An antibody Fv against a Nocardia TetR family regulator

A tryptophan on one of the target's helices is the landmark of this site, which runs from a hydrophobic patch edged with charged residues to a proline-bearing loop. The target is a TetR family transcriptional regulator from Nocardia, and the binder is an antibody Fv. All structures and outcomes here are computed predictions, with none measured by experiment.

Target sequence: MSGWLADGRAELASERILDAVRALFIEKGVSGIGMAEVAEAAGCSRATLYRYFENRQALYVAFAGREARQVVERVWRDPARPAATDPADRLLDGLTALLAEVRKTPHLAVWFAADNAGIVAQLSNSSAVLDALAADFVSGFRPGLPTTAAQRVGQWVIRAMVSLLTLPGNGEDEERTMLRTFVLPFLLDERTVVE

Starting Fv: VH: EVQLLESGGRLVQPGGSLTLSCAASGFFFSFYGMSWLRQAPGKGLEWVSGISDDGSRTYYAASVKGRFTISRDNSKNTLYLQMNSLTADDTAVYYCAKGLFVFKDDGDFAYWGQGTLVTVSS VL: DIQMTQSPSTLSASVGDRVNITCRASQSISNELAWYQQKPGKAPKFLMYKASRLMTGVPSRFSGSGSGTEFTLTISSLQPDDFATYYCQHTLDLKGTFGQGTKVEIK

Numbering is sequential along each chain. The prefixes H: and L: mark the binder's heavy and light chains, and residues without a prefix belong to the target. At the start, H:Phe31 and H:Phe103 both lie against Trp76, while CDR-H3 and the light chain meet the loop at Pro143. Each mutant is built on the running best and compared with it.

Mutant 1. H:F101W enlarges a CDR-H3 ring that rests on Pro143, and H:K104S shortens a nearby lysine with no steady target contact. Predicted binding is much weaker, and the starting design remains the running best. The model cannot place the mutant reliably, so its contacts offer no explanation and neither edit can be singled out.

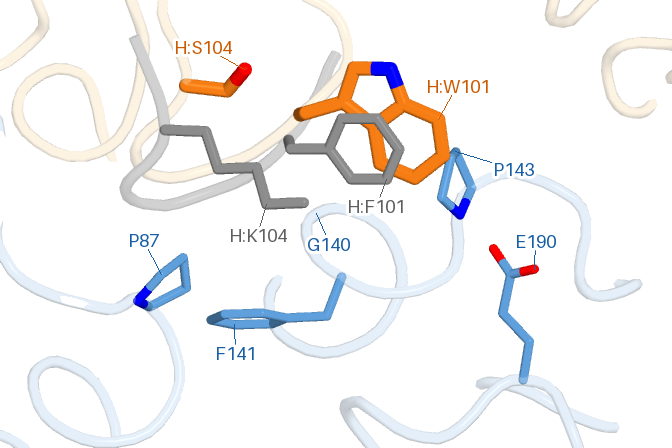
H:F101W and H:K104S near Pro87, Phe141 and Pro143, with old side chains gray, new ones orange and target residues blue. Only one of the repeated predictions is pictured each time, with dashes for its possible hydrogen bonds; the text follows the consensus of the predictions, so the two can differ.

Mutant 2. H:Y32R replaces a CDR-H1 tyrosine lying against Gly140, H:D53G removes a CDR-H2 salt bridge to Arg90, and H:F101W again enlarges the ring on Pro143. Predicted binding is stronger, and all three edits enter the running best. H:Arg32 forms a salt bridge with Asp136 and a hydrogen bond to its backbone, H:Trp101 stays on Pro143, and H:Gly53 has no lasting contact. Elsewhere, H:Lys98 also pairs with Asp136, H:Phe27 settles against it, H:Phe28 reaches Phe137, and H:Arg57 no longer sits near the like charge of Arg90. Better charge matching is a plausible reason, although the credit cannot be divided among the edits.

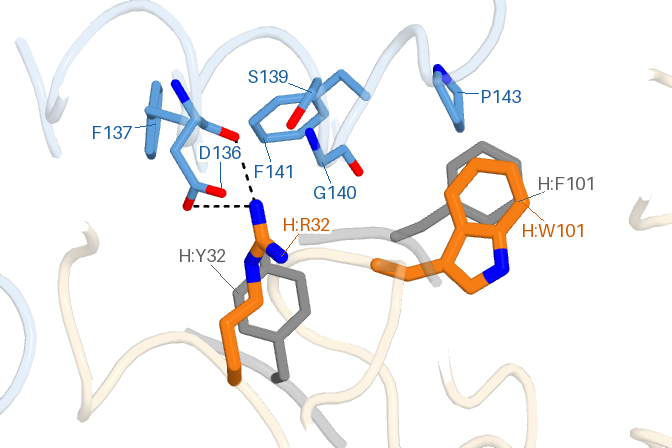
H:Y32R and H:F101W with Asp136, Phe137, Gly140 and Pro143.

Mutant 3. H:F29L shrinks a CDR-H1 residue that grazes Glu73, and H:L100F puts a ring in place of a CDR-H3 leucine touching Pro143. Binding is predicted to be far weaker, and both edits are dropped. No dependable complex emerges. The ring may crowd the target loop, or losing H:Phe29 may unsettle CDR-H1, since this position usually points inward and supports that loop.

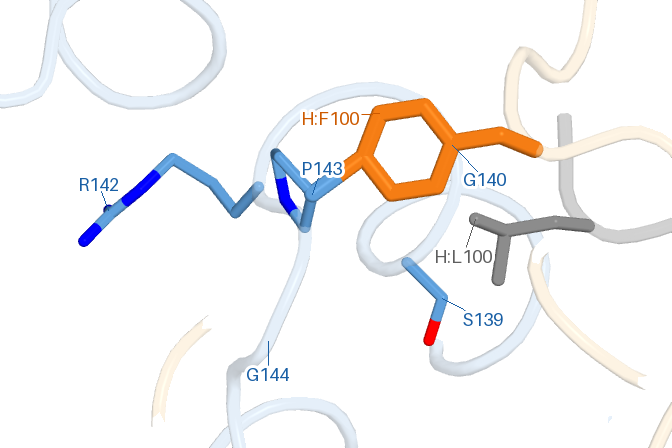
H:L100F beside Ser139, Gly140, Arg142 and Pro143.

Mutant 4. H:G26M adds a side chain where CDR-H1 brushes Ala132, Leu133 and Asp136, and H:F27L removes the ring lying on Asp136. In CDR-L2, L:T56S trims a threonine that hydrogen-bonds to the Leu145 backbone. Predicted binding falls sharply, so the running best stands. The mutant's placement is uncertain. Serine keeps the hydroxyl needed for a hydrogen bond, which tentatively directs suspicion toward the two CDR-H1 edits.

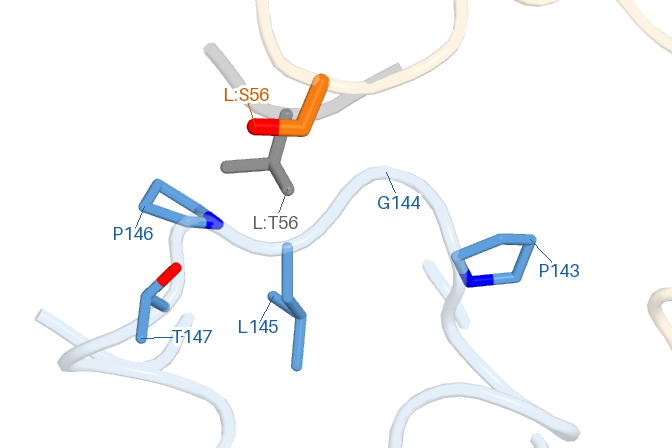
L:T56S beside the target segment from Pro143 to Thr147.

Mutant 5. H:S30F enlarges a CDR-H1 serine in light contact with Glu73 and Arg77, while H:L100Y replaces the leucine on Pro143. The prediction is again for much weaker binding, and neither edit is kept. There is no trustworthy structure to inspect. A second setback involving a ring at H:100 suggests limited room there, but a phenylalanine could also be ill suited to the charged neighbors of H:30.

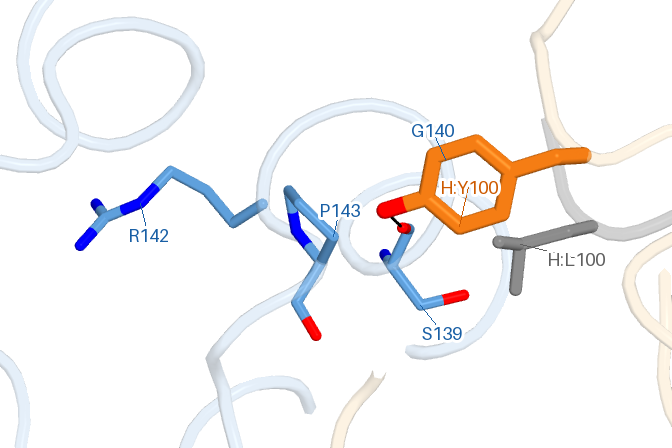
H:L100Y with Ser139, Gly140, Arg142 and Pro143.

Mutant 6. L:Y49W enlarges a framework tyrosine that touches Pro143 and hydrogen-bonds to the Gly144 backbone. In CDR-L2, L:R53L removes a salt bridge to Glu190, and L:L54M alters a residue that skims Gly144. Predicted binding is far weaker, and the mutant is discarded. With no credible binding mode the cause stays open, though an indole may be too broad for the tyrosine's place against the loop.

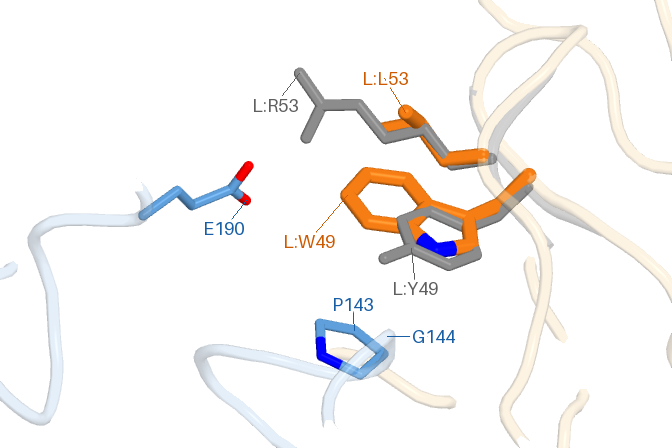
L:Y49W and L:R53L, laid onto the earlier design's pose, with Pro143, Gly144 and Glu190.

Mutant 7. H:G26N gives a small polar side chain to the glycine near Ala132, Leu133 and Asp136. L:Y49F takes the hydroxyl from the tyrosine that meets Pro143 and Gly144. Predicted binding is about the same, and the running best is retained. H:Asn26 rests against Ala132, while L:Phe49 keeps the Pro143 contact but loses the hydrogen bond. That bond seems dispensable, unless the new contact offsets its loss.

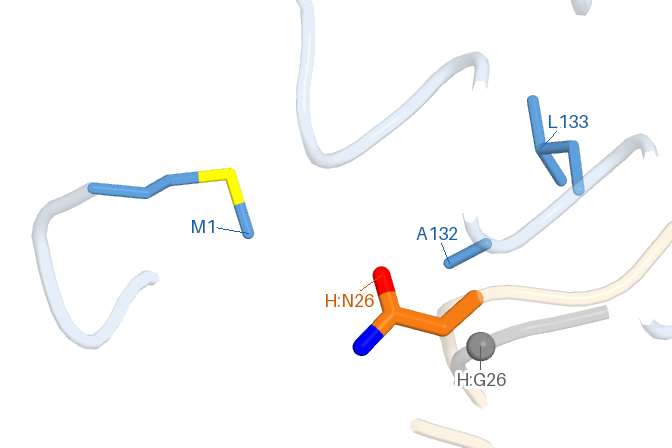
H:G26N near Met1, Ala132 and Leu133.

Mutant 8. H:V102L lengthens a CDR-H3 valine that nestles among Phe137, Gly140 and Phe141 and makes a backbone-to-backbone hydrogen bond with Gly140. L:R53N replaces the arginine paired with Glu190. This pair gives much weaker predicted binding and is set aside. The model finds no convincing fit. A backbone hydrogen bond demands close approach, so a longer side chain at H:102 could push the two chains apart.

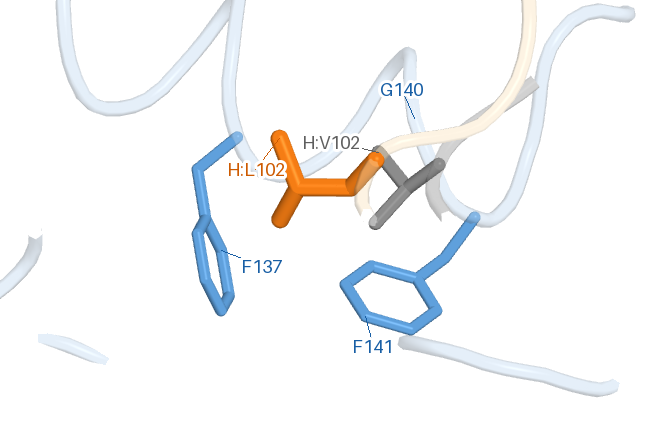
H:V102L among Phe137, Gly140 and Phe141.

Mutant 9. H:G26W places a large ring at the glycine near Ala132, H:L100H replaces the leucine on Pro143, and L:Y49F again removes the hydroxyl beside Gly144. Predicted binding is weaker, and the running best is unchanged. The new contacts cannot be assigned with confidence. Because L:Y49F was tolerated in mutant 7, bulk at H:26 or yet another ring at H:100 is the likelier cause.

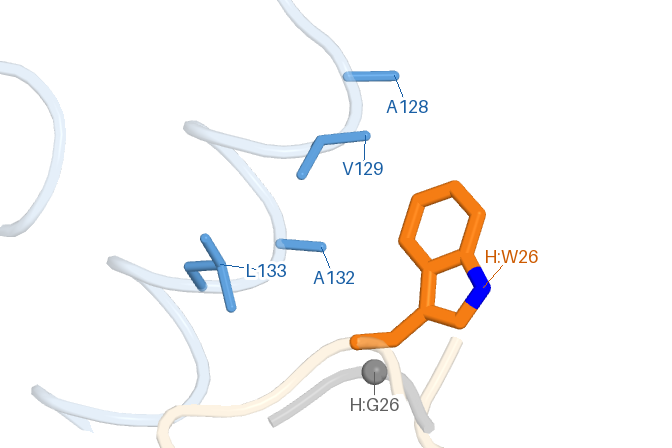
H:G26W with Ala128, Val129, Ala132 and Leu133.

Mutant 10. H:R32N removes the arginine bonded to Asp136. H:F103W enlarges a CDR-H3 ring that contacts Trp76, Arg90 and Phe141, and L:R53Y replaces the partner of Glu190. Binding is predicted to weaken greatly, and none of the edits is carried forward. The mutant has no well-defined position on the target. Asparagine lacks the charge and reach of arginine, and tryptophan may overfill the space beside Trp76, so either could account for the loss.

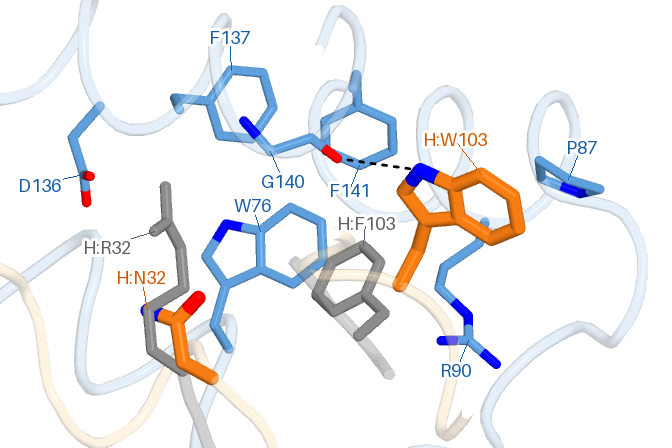
H:F103W and H:R32N with Trp76, Arg90, Asp136 and Phe141.

Mutant 11. H:F27Y adds a hydroxyl to the ring on Asp136, and H:F31M replaces the ring touching Val72, Trp76 and Phe137. Predicted binding is essentially unchanged, so the edits are not adopted. H:Tyr27 stays against Asp136, and H:Met31 keeps Trp76 and Phe137 while losing Val72. A flexible hydrophobic side chain can apparently stand in for the ring at H:31.

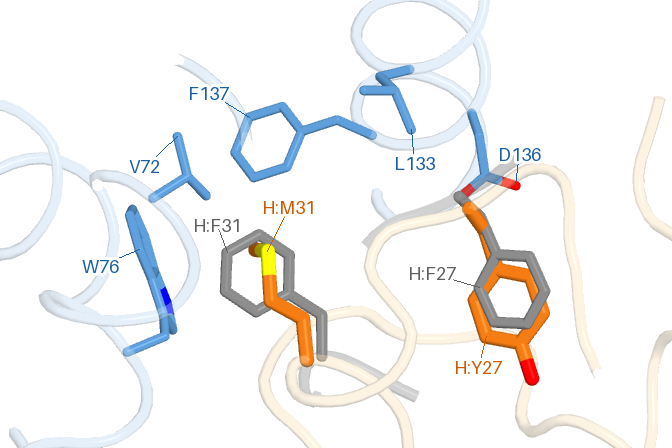
H:F31M and H:F27Y with Val72, Trp76, Asp136 and Phe137.

Mutant 12. H:D106T neutralizes a CDR-H3 aspartate that has no steady target contact, and L:R53N again removes the salt bridge to Glu190. Predicted binding is stronger, and this mutant becomes the running best. Neither new residue holds a contact with the target, so the contacts do not explain the gain. The Glu190 bridge is evidently not required in this design, which makes H:V102L the more probable source of the loss in mutant 8.

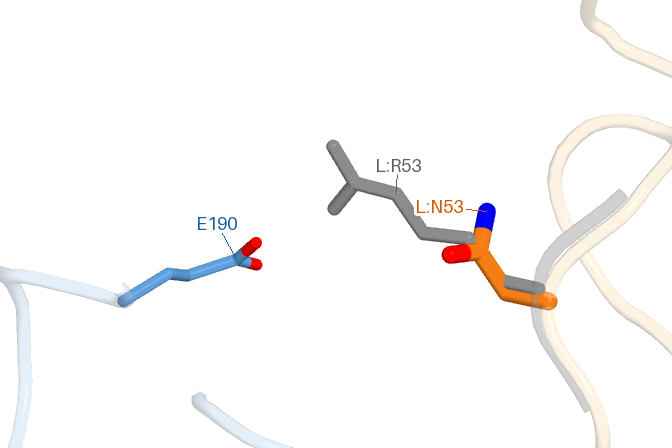
L:R53N with Glu190.

Mutant 13. H:S30Q lengthens the serine that grazes Glu73, and H:A110Q replaces a CDR-H3 alanine with no lasting target contact. The model predicts stronger binding, and both edits join the running best. H:Gln30 lies against Glu73 and hydrogen-bonds to the Val72 backbone, while H:Gln110 just reaches Ser139. A long, neutral amide probably suits this polar edge better than the short serine or the phenylalanine of mutant 5, although the two glutamines are not tested apart.

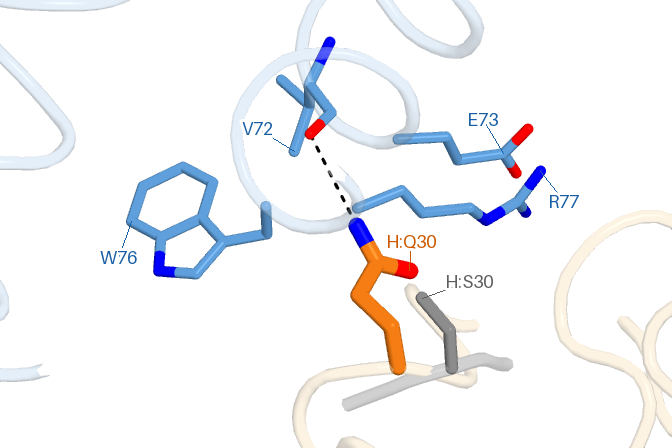
H:S30Q with Val72, Glu73, Trp76 and Arg77.

Mutant 14. H:K104S shortens the CDR-H3 lysine, and L:G96A adds a methyl group in CDR-L3; neither original residue touches the target steadily. Predicted binding is weaker, and both edits are left out. The new residues also lack steady contacts, yet the Fv shifts. H:Asp54 and H:Arg57 gain bonds to Asp78, while H:Phe28 leaves Val72 and Phe137 and L:Thr56 loses its hydrogen bond to Leu145. H:K104S also appears in mutant 1, so the lysine may help shape CDR-H3, but it is never changed alone.

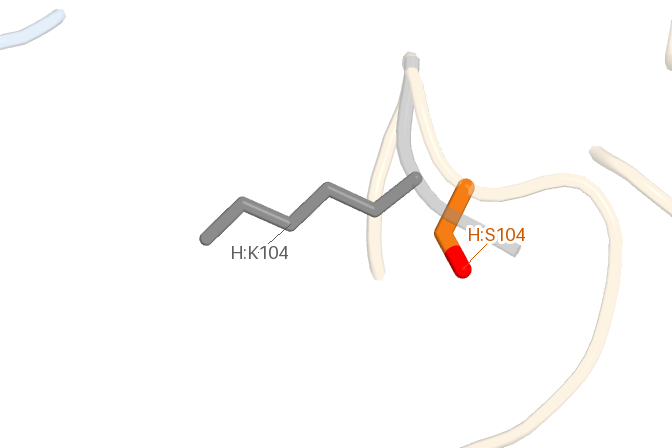
H:K104S, with no target residue close enough to be drawn.

The best design overall is mutant 13, which carries H:S30Q, H:Y32R, H:D53G, H:F101W, H:D106T, H:A110Q and L:R53N. Its interface is modelled with confidence, and its predicted binding is far stronger than that of the starting Fv.

Final Fv: VH: EVQLLESGGRLVQPGGSLTLSCAASGFFFQFRGMSWLRQAPGKGLEWVSGISGDGSRTYYAASVKGRFTISRDNSKNTLYLQMNSLTADDTAVYYCAKGLWVFKDTGDFQYWGQGTLVTVSS VL: DIQMTQSPSTLSASVGDRVNITCRASQSISNELAWYQQKPGKAPKFLMYKASNLMTGVPSRFSGSGSGTEFTLTISSLQPDDFATYYCQHTLDLKGTFGQGTKVEIK

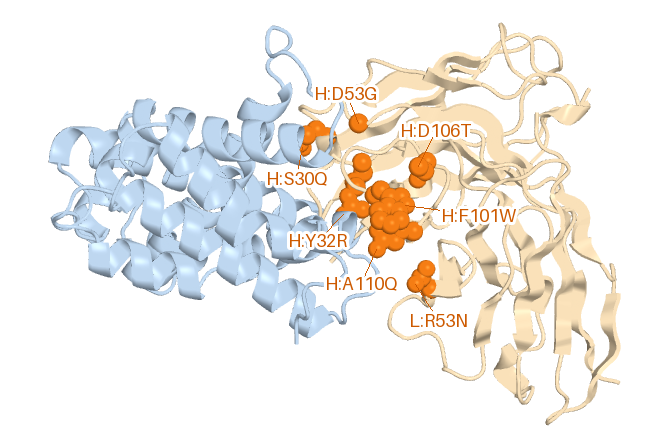
The whole final complex, with the target pale blue, the binder pale orange and side chains that differ from the start as orange spheres.

For this target, the predictions favor hydrophobic cover over Val72, Trp76, Leu133, Phe137 and Phe141. Phenylalanines at H:28, H:31 and H:103 supply it, with methionine tolerated at H:31, and a compact valine at H:102 sits close enough to bond to the Gly140 backbone. Pro143 is best met by leucine at H:100 and aromatic rings at H:101 and L:49, with L:Thr56 bonding to the Leu145 backbone nearby. At the polar edges, the models favor positive charge from H:Arg32 and H:Lys98 at Asp136, a ring beside them at H:27, and glutamine at H:30 near Glu73. The starting salt bridges to Arg90 and Glu190 appear expendable.

The predictions argue against rings at H:100, large side chains at H:26, extra bulk at H:102, H:103 or L:49, and the loss of H:Arg32 or H:Lys104. Each of these cautions rests on mutants with several edits, so each remains an inference.